# A nanobody against MreC

A tyrosine on one strand of MreC stands out in a site made of strands, loops and a short piece of helix. The target is this cell shape-determining protein, from a marine metagenome, and the binder is a nanobody. All structures and binding effects described here are computed, not measured.

The target sequence, which may be a single domain: MLKEQLIQFTLMNSELESYHQENVRLKEMLNFTINQPLHFITANVVNHNFGLPTNSITIDVGAKDSIVENLTVMDENGLLGKTIQVGDHAALTQLITDKNFRVSIRIGQDRALGLFIPTHGKYGLLEGVRKSMPLTEGEIAYTSGISEIYPPNIPVARVVSIKRDENNPFQHIVVELVGSLENLDYVFVIL

The starting nanobody: QVQLQESGGGLVQPGGSLRLSCAASGRTASAFAMGWFRQAPGKGREFVASIDPYGTSTDYTDSVKGRFTISRDNAKNTMYLQMNNLKPEDTATYYCARGFVAQPMVSPEGYLHWGQGTQVTVSS

In silico complex, binder last:
């Protein structure tokens, strides 16, 4: 009995140390990726596709400019969307306001993980942020870098309201997009 | 349009100090990394220092470590470079820059917007 408890504690300590080492390794890989210079192409917006099911824009760069699907598109203020269809000289870009758009984010000094979901206009929600995570109005949510599509540390949205419900383990967080959606003239495509 | 304006340059004797300021316009200036670069005559732009949005992650080129301190005041949208124990080799035009992301970068390609520059001359 005492011998079995010692074995259990030893196994638990080994597992905890293994998680710690993997956490350190993942942080080092993220820091290396973040320190790489971003390569981008400037593109003009040539159409806004209001009549289609997907809220999207057309940009004047394509496969002949090294554009592929699932590249990050942003402006000088933050994330705008991703490329979803690529022709030779033009690409269709899903906007962050499209109802099916999702991006993983981090927010606050604790780098709390969450998911951005658009709602209406320039607004959206952050889902999956636990009530225990301290947040204040005005904080910026950034891309998390977990997906292959979005590099980390791109501004996404600013917190405009926070509400905690007794029966929900997650905070209700309303955000406002930081990208400029009203006068889309040109964008940056991250290669 | 984002604009960056440097100030605080001038002529100083070796061993002296200067404080550069960079005022940034725009509502989202506080969301990005910022940096200082310098350019001496006949040379390319050289990295000096960078800072993240929270002021907690900083980097410096080796020749200025221990002498220069980068800081920022997000309430004023202003970044600073405190330069102490100045040397003749610090003579350059100093530029502030705003990044594409929150991560500070050491390469000029990591920065989207640039100021016009302020001259720092260290001479006896």
């Amino acid at each position: 009995m005492l011998k079995e408890q010692l074995i259990q504690f030893t196994l638990m300590n080994s597992e905890l140390e293994s998680y710690h080492q993997e956490n350190v390794r993942l942080k080092e890989m993220l820091n290396f990726t973040i320190n790489q210079p971003l390569h981008f192409i400037t593109a003009n917006v040539v159409n806004h596709n209001f009549g289609l099911p997907t809220n999207s824009i057309t940009i004047d760069v394509g496969a002949k400019d090294s554009i592929v699907e699932n590249l990050t598109v942003m402006d000088e203020n933050g994330l705008l969307g991703k490329t979803i269809q690529v022709g030779d000289h033009a690409a269709l870009t899903q906007l962050i306001t499209d109802k099916n758009f999702r991006v993983s984010i981090r927010i606050g000094q604790d780098r709390a993980l969450g998911l951005f979901i658009p709602t209406h206009g320039k607004y959206g929600l952050l889902e999956g942020v636990r009530k225990s995570m301290p947040l204040t109005e005005g904080e910026i949510a950034y891309t998390s870098g977990i997906s292959e599509i979005y590099p980390p540390n791109i501004p996404v949205a600013r917190v405009v309201s926070i509400k905690r419900d007794e029966n929900n383990p997650f905070q209700h967080i309303v955000v406002e997009l930081v990208g400029s959606l009203e006068n889309l003239d040109y964008v940056f495509v991250i290669l | 349009q984002v604009q960056l304006q440097e100030s605080g340059g001038g002529l100083v004797q070796p061993g002296g100090s200067l404080r550069l300021s960079c005022a940034a316009s725009g509502r989202t200036a506080s969301a990005f990394a910022m940096g200082w670069f310098r350019q001496a005559p006949g040379k390319g732009r050289e990295f000096v220092a960078s800072i993240d949005p929270y002021g907690t992650s900083t980097d410096y080129t080796d020749s200025v470590k221990g002498r220069f301190t980068i800081s920022r005041d997000n309430a004023k949208n202003t970044m600073y470079l405190q330069m102490n124990n100045l040397k003749p080799e610090d003579t350059a035009t100093y530029y502030c820059a705003r990044g594409f992301v929150a991560q500070p970068m050491v390469s000029p390609e990591g920065y989207l917007h640039w100021g016009q520059g302020t001259q720092v001359t260290v001479s006896s």

Residues are numbered sequentially along each chain, not by an antibody scheme. Every edit is to the nanobody, usually in its binding loops, CDR1 to CDR3. Each step is compared with the parent sequence, the best design so far.

## The base of CDR3 and the CDR1 loop

What happens on changing arginine 98 to serine, at the base of CDR3?

The result is a large predicted loss. Arg98 hydrogen-bonds to the backbone of the target's Glu76, and with serine the model cannot place the nanobody reliably. Serine is probably too short to make that bond. Arginine stays.

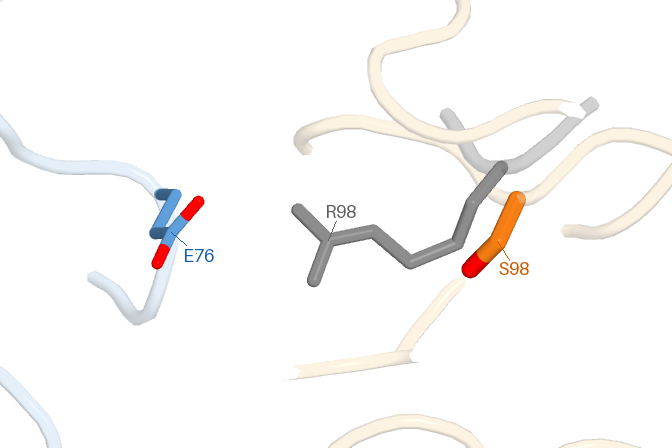
Arginine 98 to serine beside the target's Glu76, with the old side chain gray, the new one orange and target residues blue. Throughout, dashed lines are the polar contacts of just the one model drawn; only those that persist from model to model count as bonds in the text.

How do threonine 28 to valine and phenylalanine 32 to leucine in CDR1 fare, together with proline 104 to lysine in CDR3?

The set is expected to hurt and is dropped. Thr28 hydrogen-bonds to the target's Asn77 and touches Val178, Phe32 rests on Asn77 and Pro155, and Pro104 has no lasting contact. Valine lacks threonine's hydroxyl and leucine offers less surface than a ring, but the variant's position is uncertain and no single edit can be blamed.

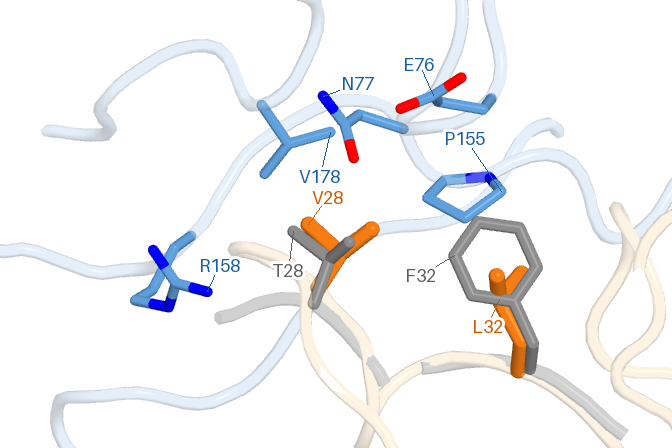
Threonine 28 to valine and phenylalanine 32 to leucine, near the target's Asn77, Pro155 and Val178.

What does alanine 31 to methionine do in CDR1?

Predicted binding is essentially unchanged. Ala31 lies against the target's Ile140 and Pro155, and its backbone hydrogen-bonds to Tyr142. Methionine keeps all this and reaches Asn77 and Val178, while the binder's Arg27 loses a backbone hydrogen bond to the target's Arg158. The changes may offset each other, and the parent keeps alanine.

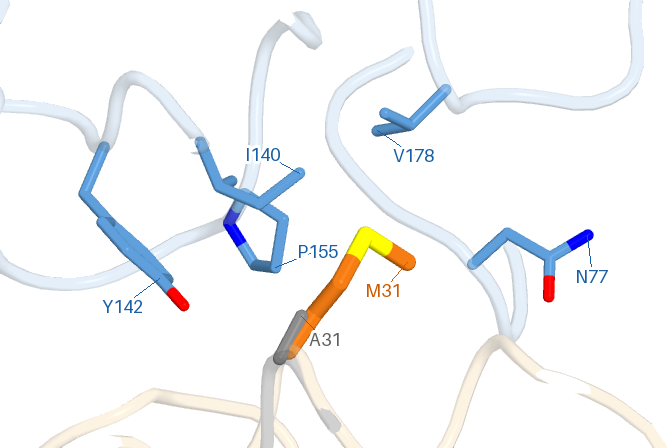
Alanine 31 to methionine among the target's Asn77, Ile140, Tyr142, Pro155 and Val178.

## Around Asn153 and Tyr142

What comes of valine 101 to asparagine, in CDR3?

This edit is predicted to stabilize the complex, and it enters the parent sequence. Valine touches the target's Asn153, whereas asparagine also meets Ile154. No new hydrogen bond appears, so a better fit against this loop is a likelier reason than polar bonding.

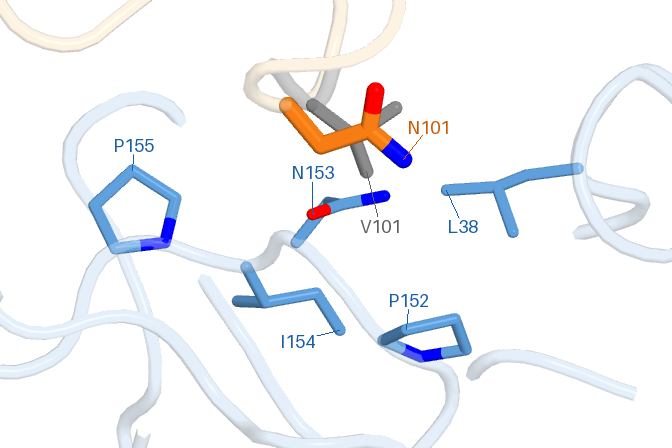
Valine 101 to asparagine beside the target's Asn153 and Ile154.

What about proline 53 to phenylalanine, in CDR2?

The variant is predicted to bind far worse, so proline remains. Pro53 only grazes the target's Tyr142, and with phenylalanine no dependable arrangement of the complex emerges. The ring may be too bulky here, or the loop may need proline's rigidity.

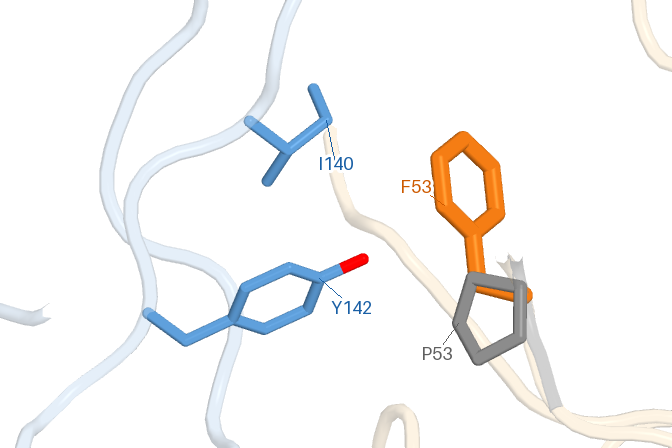
Proline 53 to phenylalanine, overlaid on the parent's pose, near the target's Ile140 and Tyr142.

How does alanine 31 to glutamine compare with the parent?

It brings a large predicted loss and is discarded. Alanine's contacts with the target's Ile140, Pro155 and Tyr142 give way to an uncertain docking. Glutamine is about as long as the tolerated methionine, which suggests that the trouble is a polar amide on a mostly nonpolar patch.

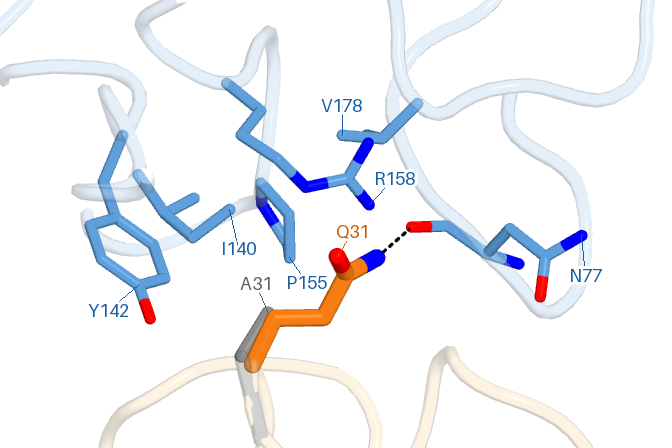
Alanine 31 to glutamine near the target's Ile140, Tyr142 and Pro155.

## The nonpolar patch at Phe40

What follows from phenylalanine 100 to methionine, in CDR3?

A large predicted gain follows, and the edit is carried forward. Phe100 sits against the target's Leu38 and Phe40. Methionine holds those contacts and extends to Met74 and Phe188, while the binder's Gln103 comes to touch the target's Asn35. A flexible nonpolar chain apparently settles among these residues better than a rigid ring.

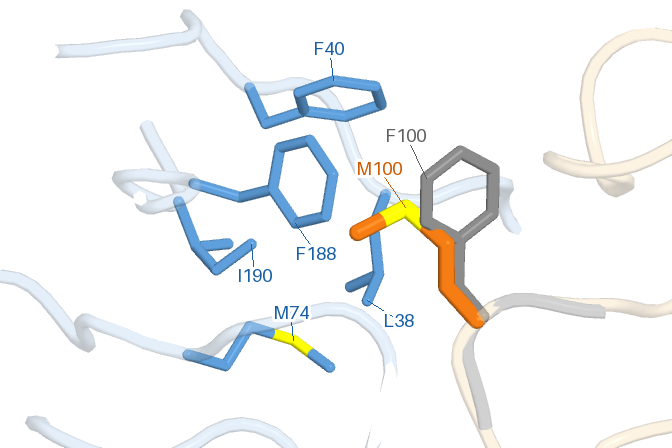
Phenylalanine 100 to methionine among the target's Leu38, Phe40, Met74 and Phe188.

What is the effect of tyrosine 54 to leucine and threonine 56 to glutamate in CDR2, with methionine 100 to tyrosine?

Together they are predicted to destabilize the complex greatly, and none is kept. Tyr54 touches the target's Gly108 and Gln109 and hydrogen-bonds to the Gly108 backbone, while leucine makes no stable contact. Position 56 just brushes Gln109 either way. Tyr100 retains only Phe40 of methionine's partners, and the binder's Gln103 leaves Asn35. This fits a preference for a flexible chain at 100, though the edits are not tested separately.

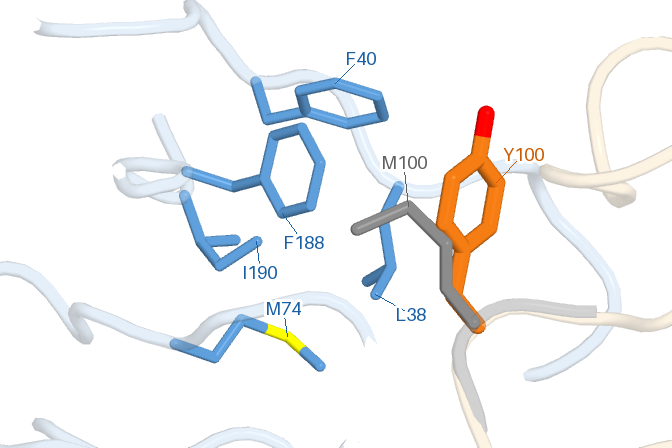
Methionine 100 to tyrosine near the target's Leu38, Phe40, Met74 and Phe188.

## The 152–155 loop and Glu76

How does asparagine 101 to isoleucine turn out?

It is predicted to bind worse, and the parent keeps asparagine. Isoleucine preserves the contacts with the target's Asn153 and Ile154 and adds Leu38. The contacts do not explain the loss, a reminder that touching more residues need not help.

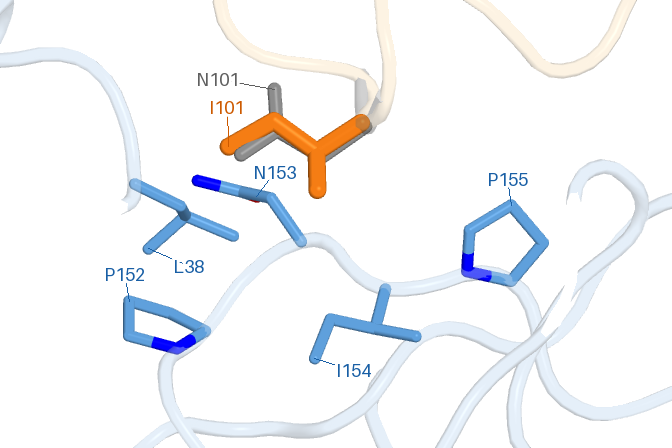
Asparagine 101 to isoleucine beside the target's Leu38, Asn153 and Ile154.

And alanine 31 to isoleucine?

This edit is expected to hurt badly and is set aside. Isoleucine keeps alanine's contacts and adds the target's Val178. However, the binder's Arg27 loses hydrogen bonds to Arg158 and Val178, and its Val2 leaves Glu76. Branching close to the backbone may crowd CDR1 in a way that alanine and methionine do not.

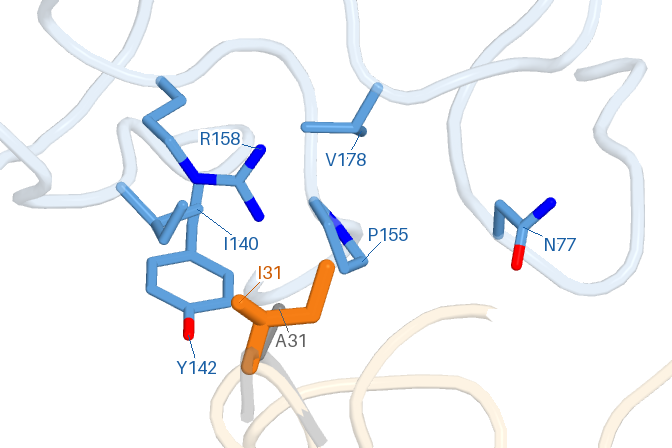
Alanine 31 to isoleucine among the target's Ile140, Tyr142, Pro155 and Val178.

What does histidine 113 to tyrosine do, at the end of CDR3?

It makes no appreciable difference to predicted binding. In this parent His113 leans on the target's Glu76, and tyrosine adds a hydrogen bond to it. Meanwhile the binder's Ala102 loses its packing against Asn153, and Gln103 leaves Asn35, perhaps cancelling the benefit. Histidine stays.

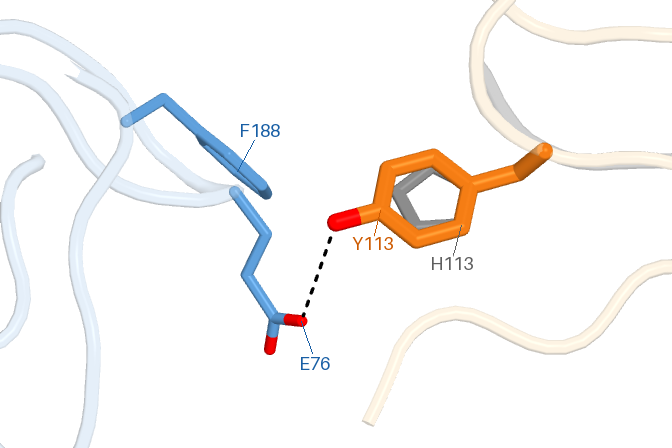
Histidine 113 to tyrosine beside the target's Glu76 and Phe188.

What happens when alanine 31 to methionine and asparagine 101 to isoleucine are combined with glycine 110 to asparagine, in CDR3?

The combination gives a predicted gain and becomes the parent sequence. Met31 adds the target's Val178 to alanine's partners, and Ile101 adds Leu38. Where Gly110 hardly reaches Pro37, Asn110 lies against Pro37 and Leu38 and hydrogen-bonds to the Leu38 backbone. The binder's Gln103 gains a hydrogen bond to the Ile34 backbone and contact with Asn153.

There are costs too. The binder's Val2 leaves Glu76, and Arg27 loses its hydrogen bonds and sits near the like-charged Arg158. Step 10 loses the same contacts, so they alone cannot explain its outcome. Since neither Met31 nor Ile101 helps singly, Asn110 is a plausible source of the gain, but it is never tried alone and the edits may depend on one another.

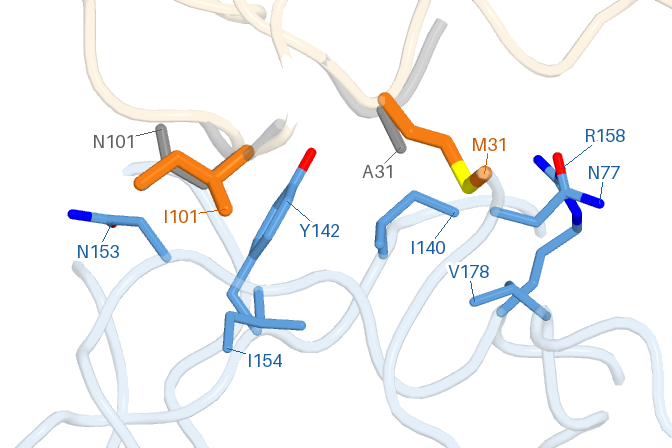
Alanine 31 to methionine and asparagine 101 to isoleucine, with the target's Ile140, Tyr142, Asn153, Ile154 and Val178.

## The CDR3 tip and CDR2

What results from alanine 102 to glycine, in CDR3?

The predicted loss is large, and alanine is retained. Ala102 nestles against the target's Tyr142 and Asn153 and forms a backbone-to-backbone hydrogen bond with Asn153. The glycine variant cannot be positioned with confidence. Removing the methyl group probably both costs packing and loosens the backbone that makes the bond.

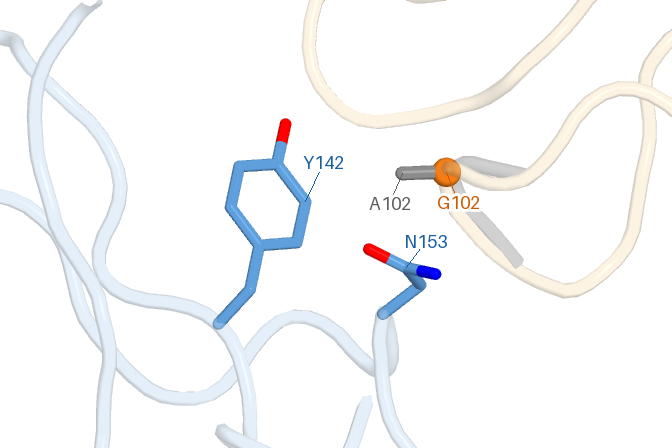
Alanine 102 to glycine, overlaid on the parent's pose, beside the target's Tyr142 and Asn153.

How does the complex respond to tyrosine 54 to valine?

Predicted binding stays about level, and the parent keeps tyrosine. Tyr54 now touches only the target's Gln109, and valine has no persistent contact. The ring seems to contribute little in this parent.

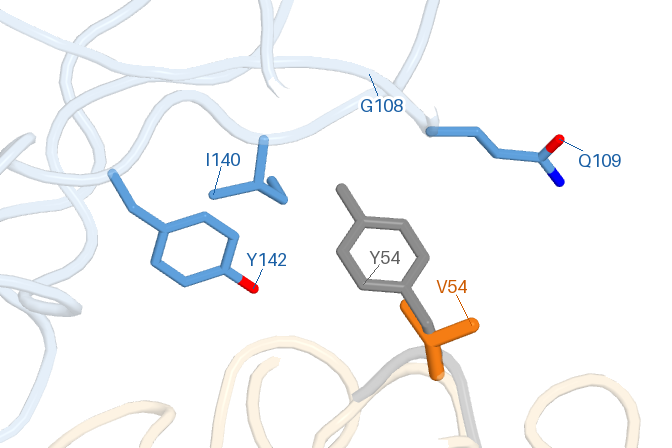
Tyrosine 54 to valine near the target's Gly108 and Gln109.

What do isoleucine 101 to glycine, glutamine 103 to arginine and asparagine 110 to glutamate do together in CDR3?

They are predicted to destabilize the complex severely and are not adopted. In the parent, Ile101 touches the target's Leu38, Asn153 and Ile154, Gln103 hydrogen-bonds to Ile34 and Asn153, and Asn110 bonds to Leu38. The variant has no trustworthy placement. Removing a side chain and replacing neutral amides with charges could each disturb this network, so the cause remains open.

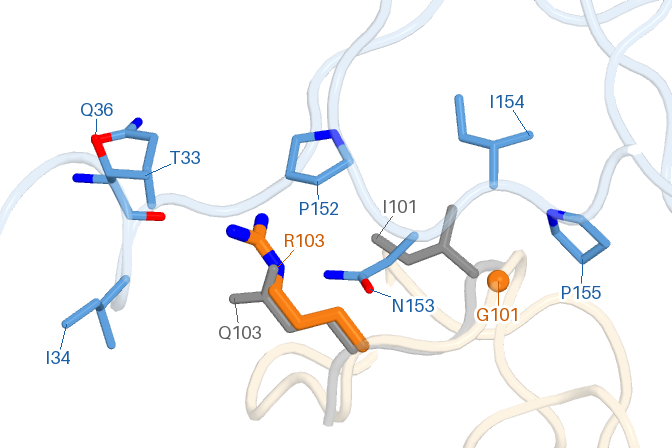
Glutamine 103 to arginine and isoleucine 101 to glycine, overlaid on the parent's pose, near the target's Ile34, Asn153 and Ile154.

## The whole interface

The best design comes from step 12 and differs from the start at Met31, Met100, Ile101 and Asn110. It is predicted to bind far better than the starting nanobody, with a confidently modelled interface.

Its sequence: QVQLQESGGGLVQPGGSLRLSCAASGRTASMFAMGWFRQAPGKGREFVASIDPYGTSTDYTDSVKGRFTISRDNAKNTMYLQMNNLKPEDTATYYCARGMIAQPMVSPENYLHWGQGTQVTVSS

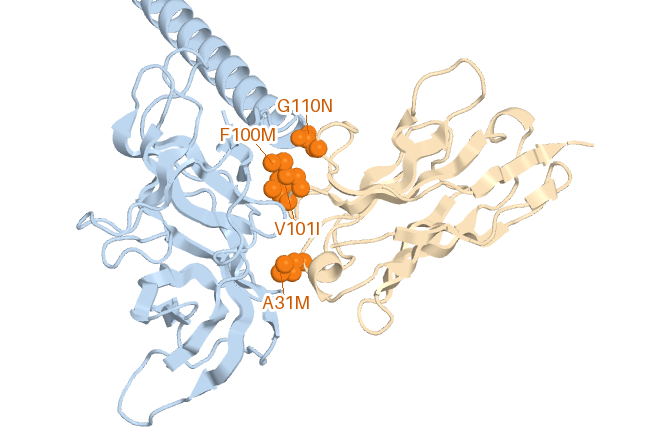
The final complex, with the target pale blue, the binder pale orange and side chains that differ from the start as orange spheres.

What does this target want from a binder?

The predictions favor an interface carried mainly by CDR3. They favor long Arg98 reaching the target's Glu76 backbone, flexible nonpolar Met100 against Phe40, Met74 and Phe188, and small Ala102 against Tyr142 and Asn153. Neutral amides at binder positions 103 and 110 bond to the target's backbone at Ile34 and Leu38, though neither is tested alone. Position 101 depends on context: asparagine does best as a single edit, yet isoleucine belongs to the best combination.

In CDR1, the predictions favor alanine or methionine at 31 and support leaving Thr28 and Phe32 in place. Binder positions 54 and 113 appear more forgiving. The choices to avoid are serine at 98, glycine at 102, phenylalanine at 53, glutamine or isoleucine at 31, and probably an aromatic ring at 100.